# Tuning an antibody against an anti-sigma factor antagonist

Our starting design is an antibody Fv modelled against a largely helical patch of a bacterial anti-sigma factor antagonist. A computed assessment of the interface, rather than an experiment, lies behind every structure and binding effect here.

Target: MEIISSQFKHCDVVKVVGRLDSSTAPALIDQLNKITDENRYKIVMDFSELTFISSAGLRVLISTLKNCKRYNRGELVLASLAPNILSVFDLAGFTVIFKIYPDVLTAVGAF

Starting design: VH: EVQLVESGGGLVQPGGSLRLSCAASGFTISKYIMHWVRQAPGKGLEWVGWIYLKADLTDYADSVKGRFTISADTSKNTAYLQMNSLRAEDTAVYYCARAKGGFDYWGQGTLVTVSS VL: DIQMTQSPSSLSASVGDRVTITCRASQDIPDVLAWYQQKPGKAPKLLIYSQGKLQSGVPSRFSGSGSGTDFTLTISSLQPEDFATYYCQQIHYAEKTFGQGTKVEIK

Backbone model:
């Protein structure tokens, strides 16, 4: 798994390449915590090269979403989900929780 | 067997308050996203809001934000809709629904009438 | 927010007809859309969810398709029990908006 983080004027974009599972989830939460520890709470997850996500990965996203939404200070949104990844969110019922955009540009523009 | 039962509907004056209950059986509500949906007489469906207890998250439609609050009690396996500052346009049948790949189970609904 | 517009608002059909109902989103959404059937005095019933998946217990004559902004519910051979109102729903954006409904009536 590779994580590429970019800071933009109004948000951060975090790209995840490869698998997000129980063995790789700790690296992602560490990166997301770096952002939120600097009081930045507007995050776009770029999932264009995400190939797999487990329940451990979903828990990281939920935990970070909760942190970002506290006191109405931001949100974590998702972008560029492949059909198989979108299906995982949908079957878990999480498409109703996360704002999901077709691409990163659209997600960034929504901040 | 999955079952949802709404209760607490009735007649209330504008500006009044009412609390609806959604008692669940056959599943644990904290494992699902619970939704409220309403339908004004002769009209279509309107989403009201949701709660996900596992993450302590809620969200609401703009039409009810600030007036309605969704909560739940896991010991009673029950979700609640607290409706304050009620208006005539809030008159509807209120449904609760479970979300997993769509809203797969719905209660029978409870009627709320807001009239002077 | 995303507006969902159904067409037609109503239609008349005979048993055995192929029925098509269209749902259009005001902007592109992921290919995850729900369809519901509602009969008078009853709660809605889920028909189609996810990327066109059929809910358990729903007859195979129901199918969902579409992408981007345009989505379709098809009933391949209308049965007497299919006369109802049908709703689409997008579930991707904060407000989980429904279409205004399509009433399917007996001709």
């Amino acid at each position: 798994m590779e994580i590429i983080s970019s800071q933009f004027k109004h948000c951060d974009v975090v790209k995840v390449v490869g698998r997000l599972d129980s063995s790789t989830a700790p690296a992602l939460i560490d990166q997301l915590n770096k952002i939120t520890d600097e009081n930045r709470y507007k995050i776009v997850m770029d999932f264009s090269e995400l190939t797999f996500i487990s329940s451990a990965g979903l828990r990281v996203l939920i935990s970070t979403l909760k942190n970002c939404k506290r006191y109405n200070r931001g949100e974590l949104v998702l972008a560029s989900l492949a059909p198989n990844i979108l299906s995982v969110f949908d079957l878990a019922g999480f498409t109703v929780i996360f704002k999901i955009y077709p691409d990163v540009l659209t997600a960034v523009g929504a901040f | 067997e999955v079952q949802l039962v709404e209760s607490g509907g009735g007649l209330v004056q504008p500006g009044g308050s009412l609390r609806l209950s959604c008692a669940a059986s056959g599943f644990t509500i904290s494992k699902y996203i619970m939704h409220w949906v309403r339908q004004a007489p002769g009209k279509g469906l309107e989403w009201v809001g949701w709660i996900y207890l596992k993450a302590d998250l809620t969200d609401y439609a703009d039409s009810v934000k600030g007036r309605f609050t969704i909560s739940a009690d896991t010991s009673k396996n029950t979700a609640y809709l607290q409706m304050n500052s009620l208006r005539a346009e809030d008159t509807a049948v209120y449904y609760c629904a479970r979300a997993k790949g769509g809203f797969d189970y719905w209660g029978q609904g409870t009627l709320v009438t807001v009239s002077s | 927010d995303i507006q969902m517009t159904q067409s037609p608002s109503s239609l008349s059909a005979s048993v055995g007809d192929r029925v098509t109902i269209t749902c259009r989103a005001s902007q592109d959404i992921p290919d995850v859309l729900a369809w519901y059937q509602q009969k008078p005095g009853k709660a809605p019933k889920l028909l189609i969810y996810s990327q066109g998946k059929l809910q358990s217990g729903v007859p195979s004559r129901f199918s969902g398709s579409g992408s981007g902004t345009d989505f379709t519910l098809t009933i391949s051979s209308l049965q007497p029990e299919d006369f109802a109102t049908y709703y689409c729903q997008q579930i991707h954006y904060a407000e989980k908006t429904f279409g205004q409904g399509t009433k399917v009536e007996i001709k």

Binder residues are marked HC (heavy chain) or LC (light chain) and numbered sequentially along each chain. Unmarked residues belong to the target.

HC Ile33, HC Trp50 and HC Tyr52 cover a hydrophobic surface formed by Phe94, Val96 and Ile97. Next door, the light chain lies against Leu86 and Ile100, while HC Gly101 and LC Ser50 hydrogen-bond to Asp90.

## HC Lys100→Phe

HC Lys100, in CDR-H3, only grazes Asp90, Leu91 and Gly93. The predicted verdict on phenylalanine is reduced binding. The mutant has no reliable pose, and the lysine's faint contacts don't explain why.

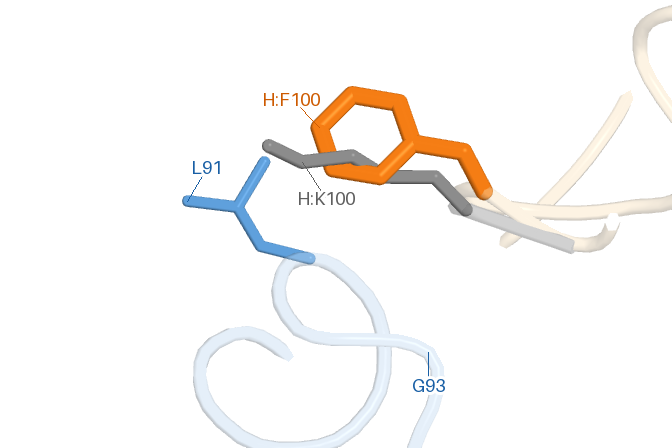
HC Lys100→Phe near Leu91 and Gly93, with the old side chain gray, the new one orange and target residues blue. Only one of the repeated predictions is pictured each time, with dashes for its possible hydrogen bonds; the text goes by what most predictions agree on, which may be fewer bonds.

## HC Trp50→Arg

HC Trp50 packs against Ile97 and hydrogen-bonds to the Val96 backbone. With arginine, predicted affinity is compromised, and no convincing pose emerges. Arginine can donate hydrogen bonds too, but its charge probably suits this greasy surface poorly.

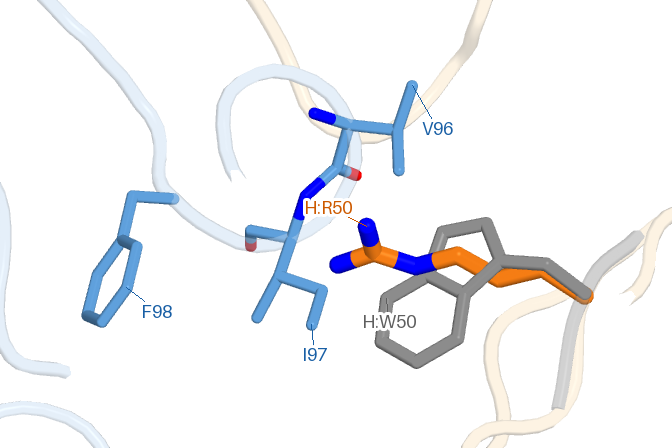
HC Trp50→Arg overlaid on the earlier pose, with Val96, Ile97 and Phe98.

## LC Val32→Arg

LC Val32 rests on Leu86 and Asp90. In a word, the prediction for arginine is worse. The model cannot place this mutant with confidence. A salt bridge to Asp90 sounds plausible, but the long side chain may not fit where valine does.

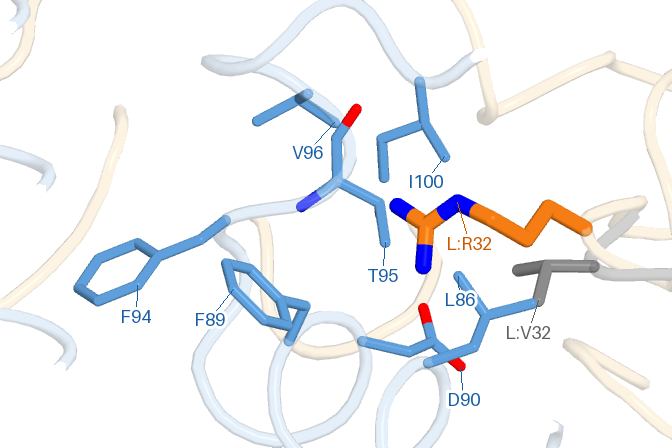
LC Val32→Arg overlaid on the earlier pose, with Leu86, Asp90 and neighboring target residues.

## LC Val32→Ala and LC Tyr49→His

This mutant shrinks the same valine and replaces a framework tyrosine that brushes Asp90 and Leu91. Following both changes, the modelled complex shows impaired binding. Its pose is uncertain. Lost packing on Leu86 could be responsible, though the histidine may also contribute.

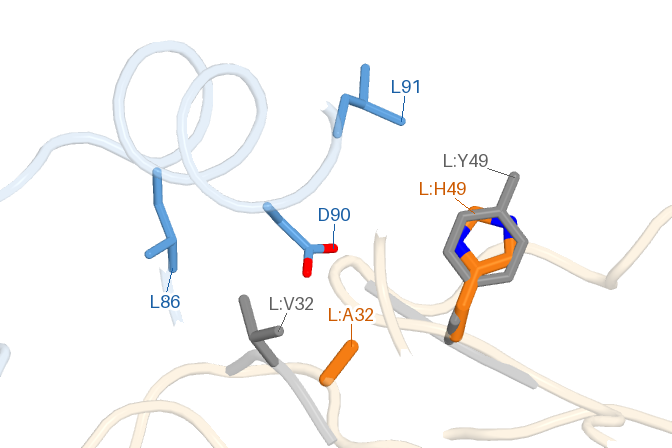
LC Val32→Ala and LC Tyr49→His overlaid on the earlier pose, with Leu86, Asp90 and Leu91.

## HC Tyr52→Ile and LC Pro30→Ser

HC Tyr52 lies on Phe94 and Ile97, and LC Pro30 on Leu86 and Ile100. Introduced into the running best, the pair produces a predicted loss in binding. There is no dependable pose to inspect, but either change could thin the hydrophobic contact.

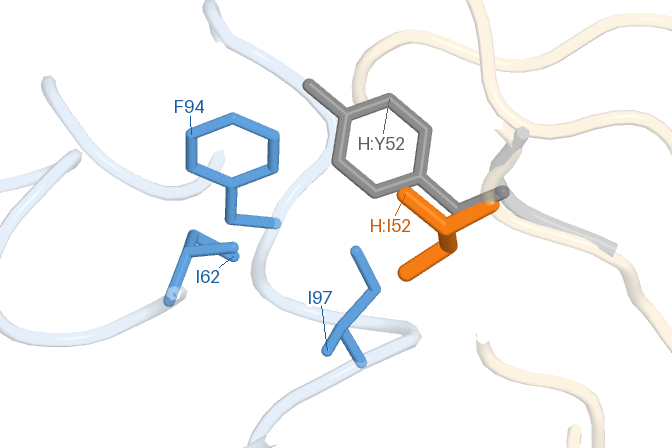
HC Tyr52→Ile overlaid on the earlier pose, with Ile62, Phe94 and Ile97.

## HC Gly101→Val

HC Gly101 makes a backbone-to-backbone hydrogen bond with Asp90. Per the model, valine leaves affinity about the same. It just skims Asp90 and Leu91, and the hydrogen bond is gone, suggesting that this bond is dispensable. The starting design remains the running best.

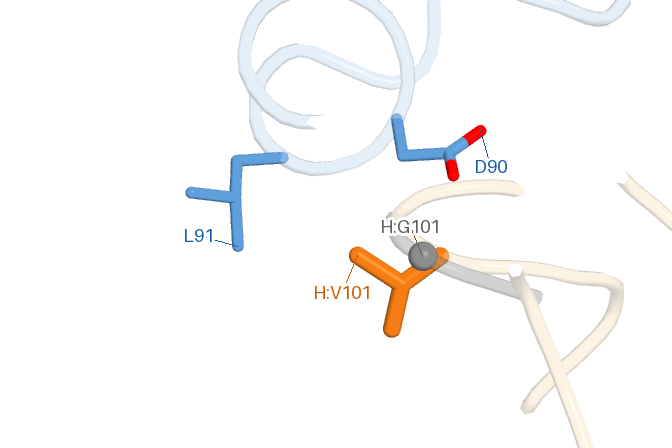
HC Gly101→Val beside Asp90 and Leu91.

## LC Val32→His and LC Tyr93→Leu

LC Val32 contacts Leu86 and Asp90, while LC Tyr93 packs against Tyr101. The computed verdict is reduced binding, with no trustworthy pose. Every replacement of the valine so far comes with a loss, hinting at a snug fit, although removing the aromatic ring could matter here too.

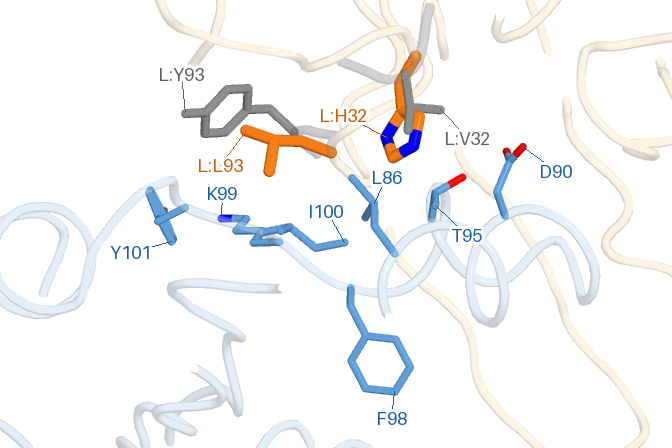
LC Val32→His and LC Tyr93→Leu, with target residues including Leu86, Asp90 and Tyr101.

## HC Asp56→Leu and LC Ser50→Asn

HC Asp56 sits at the edge of Lys66's reach, and LC Ser50 hydrogen-bonds to Asp90 through both backbone and side chain. Together, the changes give a lower predicted affinity. The pose is unresolved. Asparagine may spoil the serine's geometry, or leucine may cost a helpful negative charge.

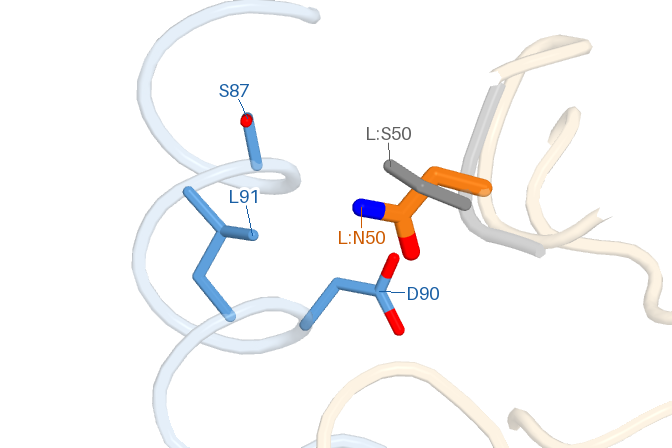
LC Ser50→Asn overlaid on the earlier pose, with Ser87, Asp90 and Leu91.

## HC Gly101→Tyr and LC Asp31→Trp

Large aromatics replace the glycine bonded to Asp90 and an aspartate that hardly reaches Leu86. Summed up in a word, the forecast is worse. The model settles on no clear pose. Valine is tolerated at HC 101, but either of these bigger side chains might crowd the interface.

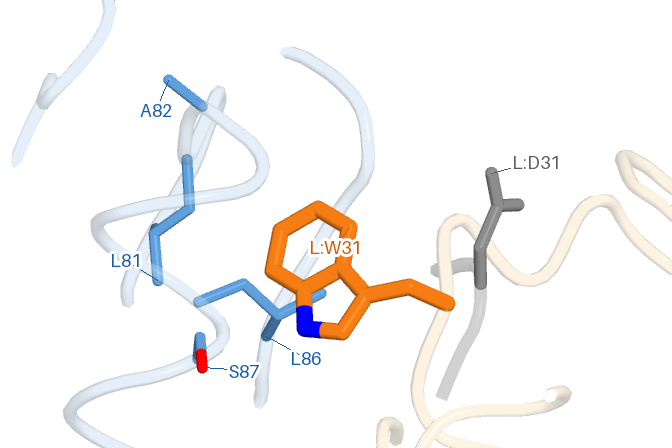
LC Asp31→Trp overlaid on the earlier pose, with Leu81, Ala82, Leu86 and Ser87.

## HC Tyr52→Phe and LC Pro30→Phe

The tyrosine over Phe94 and Ile97 loses its hydroxyl, and the proline against Leu86 and Ile100 becomes aromatic. After these changes, predicted binding is impaired. Both new residues are hydrophobic, yet the pose is unreliable, and the original contacts don't reveal which is at fault.

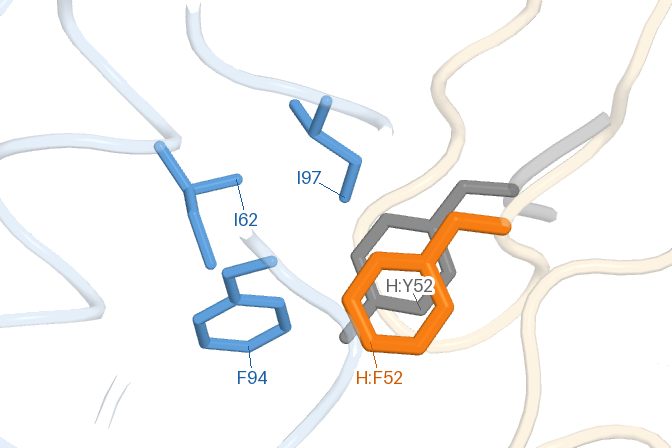
HC Tyr52→Phe with Ile62, Phe94 and Ile97.

## LC Ile91→Asn

LC Ile91, in CDR-L3, packs against Thr95 and Val96. Introduced into the running best, asparagine produces a predicted gain in binding, and it is carried forward.

The new residue's backbone hydrogen-bonds to Thr95. LC His92 also gains a hydrogen bond to the Ile100 backbone, and LC Val32 now touches Thr95. The benefit seems to come from the loop settling differently, rather than from a bond made by the asparagine side chain.

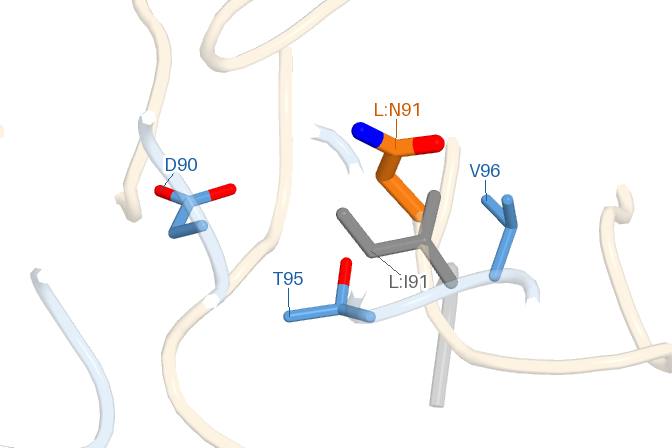
LC Ile91→Asn with Asp90, Thr95 and Val96.

## LC Pro30→Arg and LC His92→Phe

LC Pro30 now only brushes Leu86 and Ile100, while LC His92 packs on Ile100 and bonds to its backbone. Per the model, the pair boosts affinity, making this the running best.

The arginine lies along Leu86 and hydrogen-bonds to the Leu81 backbone. The phenylalanine gives up the histidine's bond but covers both Leu86 and Ile100. Elsewhere, HC Gly101 gains a backbone bond with Leu91, and LC Val32 leaves Thr95. Better coverage of the hydrophobic patch may explain the gain, though neither change is tested alone.

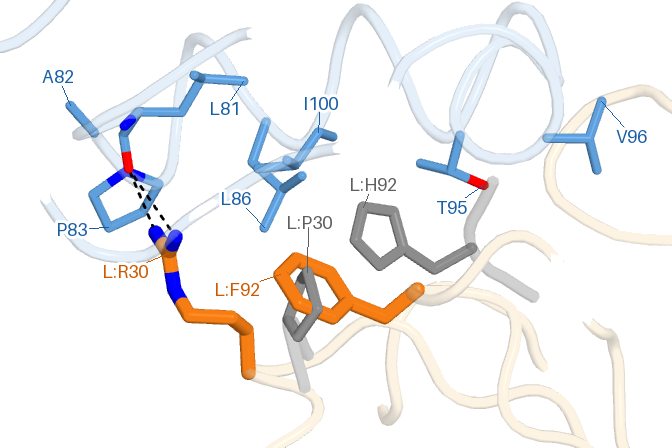
LC Pro30→Arg and LC His92→Phe, with target residues including Leu81, Leu86 and Ile100.

## HC Ala55→Arg

HC Ala55 makes only glancing contact with Ile62 and Lys66. The predicted verdict on arginine is sharply reduced binding.

The arginine packs onto Phe94 and Ile97, and the pose shifts. HC Thr58 gains a hydrogen bond and HC Asp59 a salt bridge, both with Lys69, and HC Leu57 meets Leu65. But HC Ile33 loses Gly93, Phe94 and Val96. The new peripheral contacts apparently cannot repay that central loss.

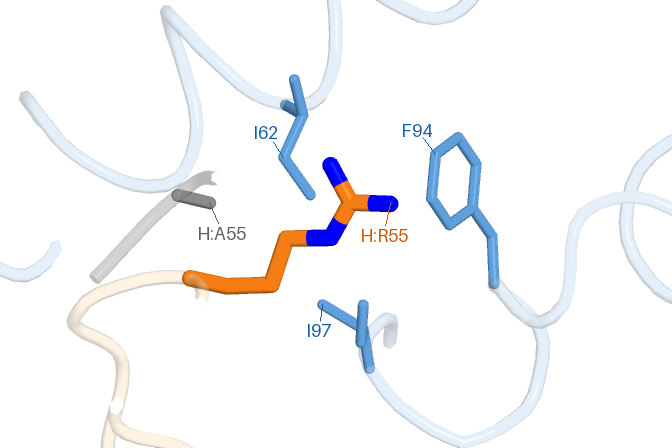
HC Ala55→Arg with Ile62, Phe94 and Ile97.

## HC Lys100→Phe and LC Asp31→Thr

In the running best, HC Lys100 grazes Leu91 and LC Asp31 grazes Leu86. Introduced together, the changes give an improved predicted affinity, and both are kept.

The phenylalanine packs against Leu91, a natural hydrophobic partner. The threonine only lightly touches Leu86 and Asp90, though removing a negative charge near Asp90 may help. LC Phe92 loses its Leu86 contact. The same HC change hurts in the starting design, so its effect probably depends on the altered light chain.

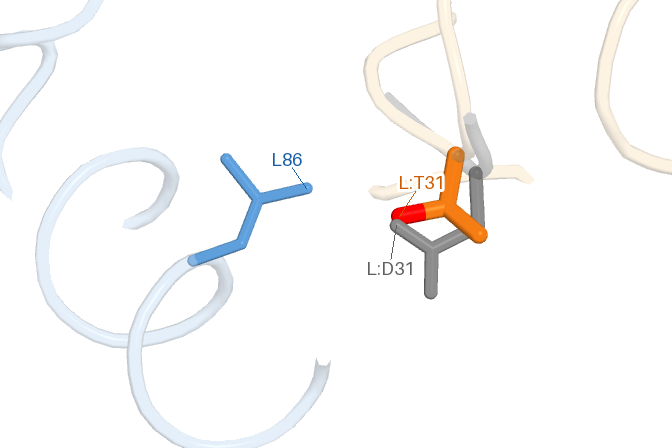
LC Asp31→Thr beside Leu86.

## HC Phe100→Lys

This change reverses the phenylalanine on Leu91 while keeping LC Thr31. In a word, the modelled result is worse. The restored lysine scarcely reaches Leu91. This isolates a contribution from the phenylalanine in the current background, most likely its packing, and HC Phe100 stays.

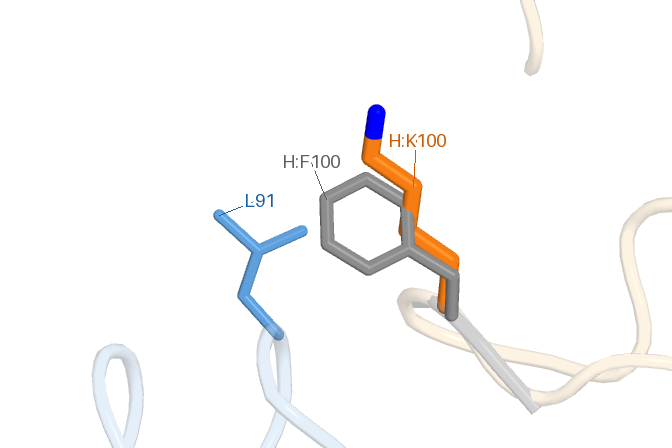
HC Phe100→Lys beside Leu91.

## HC Ile33→Thr and HC Ala99→Leu

HC Ile33 spans Gly93, Phe94, Val96 and Ile97, whereas HC Ala99 just brushes Ala92. Following the pair, the complex is predicted to bind less well.

The threonine keeps Val96 and Ile97 but loses Gly93 and Phe94, and the leucine picks up Gly93. Uncovering Phe94 is a plausible cost, although the two changes cannot be separated.

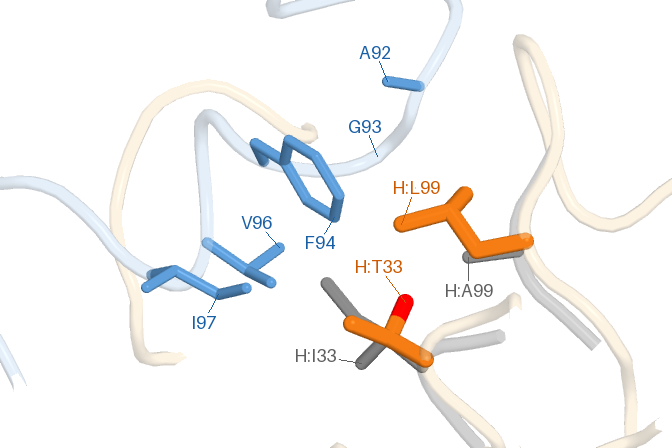
HC Ile33→Thr and HC Ala99→Leu with Ala92, Gly93, Phe94, Val96 and Ile97.

## HC His35→Tyr and HC Asp56→Trp

HC His35 lightly touches Val96, and HC Asp56 by now packs against Lys66 and forms a salt bridge with it. Introduced into the running best, these changes produce a large predicted loss in binding.

The tyrosine packs on Val96 and LC Phe92 regains Leu86, but the tryptophan hardly meets Lys66. The lost salt bridge is a likely contributor, and the bulkier tyrosine may also strain the interface.

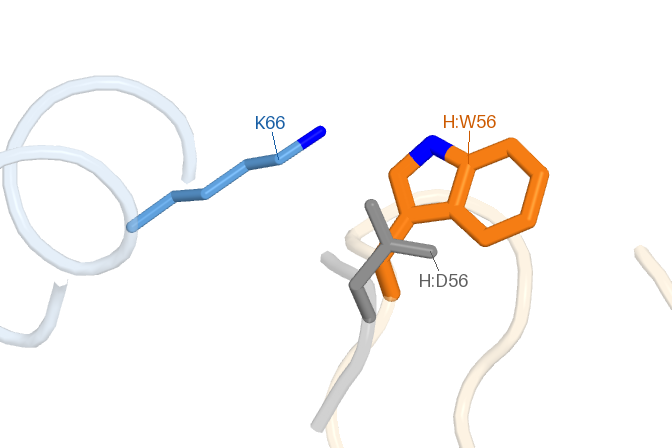
HC Asp56→Trp beside Lys66.

## What this target wants

The best design overall carries HC Lys100→Phe, LC Pro30→Arg, LC Asp31→Thr, LC Ile91→Asn and LC His92→Phe. Its predicted binding is far better than the starting design's, and its interface is modelled with moderate confidence.

Final design: VH: EVQLVESGGGLVQPGGSLRLSCAASGFTISKYIMHWVRQAPGKGLEWVGWIYLKADLTDYADSVKGRFTISADTSKNTAYLQMNSLRAEDTAVYYCARAFGGFDYWGQGTLVTVSS VL: DIQMTQSPSSLSASVGDRVTITCRASQDIRTVLAWYQQKPGKAPKLLIYSQGKLQSGVPSRFSGSGSGTDFTLTISSLQPEDFATYYCQQNFYAEKTFGQGTKVEIK

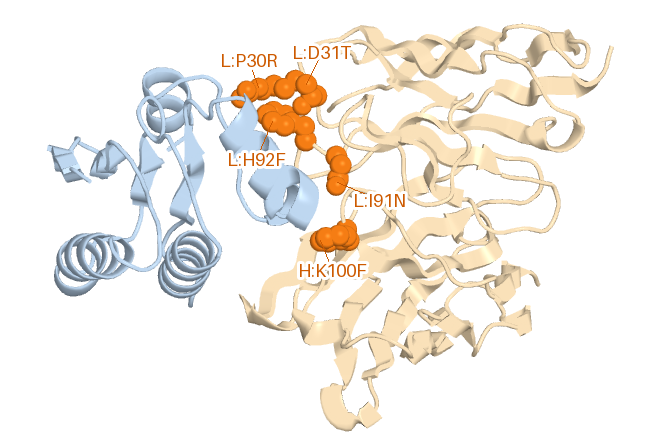
The final complex, with the target pale blue, the binder pale orange and side chains that differ from the start as orange spheres.

The predictions favor keeping Phe94, Val96 and Ile97 covered by hydrophobic and aromatic side chains: HC Ile33, HC Trp50 and HC Tyr52. On the light chain, they favor compact LC Val32 against Leu86 and Asp90, and LC Asn91 with its backbone bonded to Thr95. LC Arg30, reaching the Leu81 backbone, and LC Phe92, covering Ile100, are supported as a pair. With this light chain in place, Leu91 is better served by phenylalanine than lysine at HC 100.

The favored designs also keep an acidic HC Asp56 opposite Lys66 and a small hydrogen-bond donor, LC Ser50, at Asp90, though these are only tested in paired changes.

The predictions argue against arginine at HC 50, HC 55 or LC 32, and against gaining contacts at the rim at the expense of the hydrophobic center. They also suggest retesting a rejected change once the surrounding interface has moved.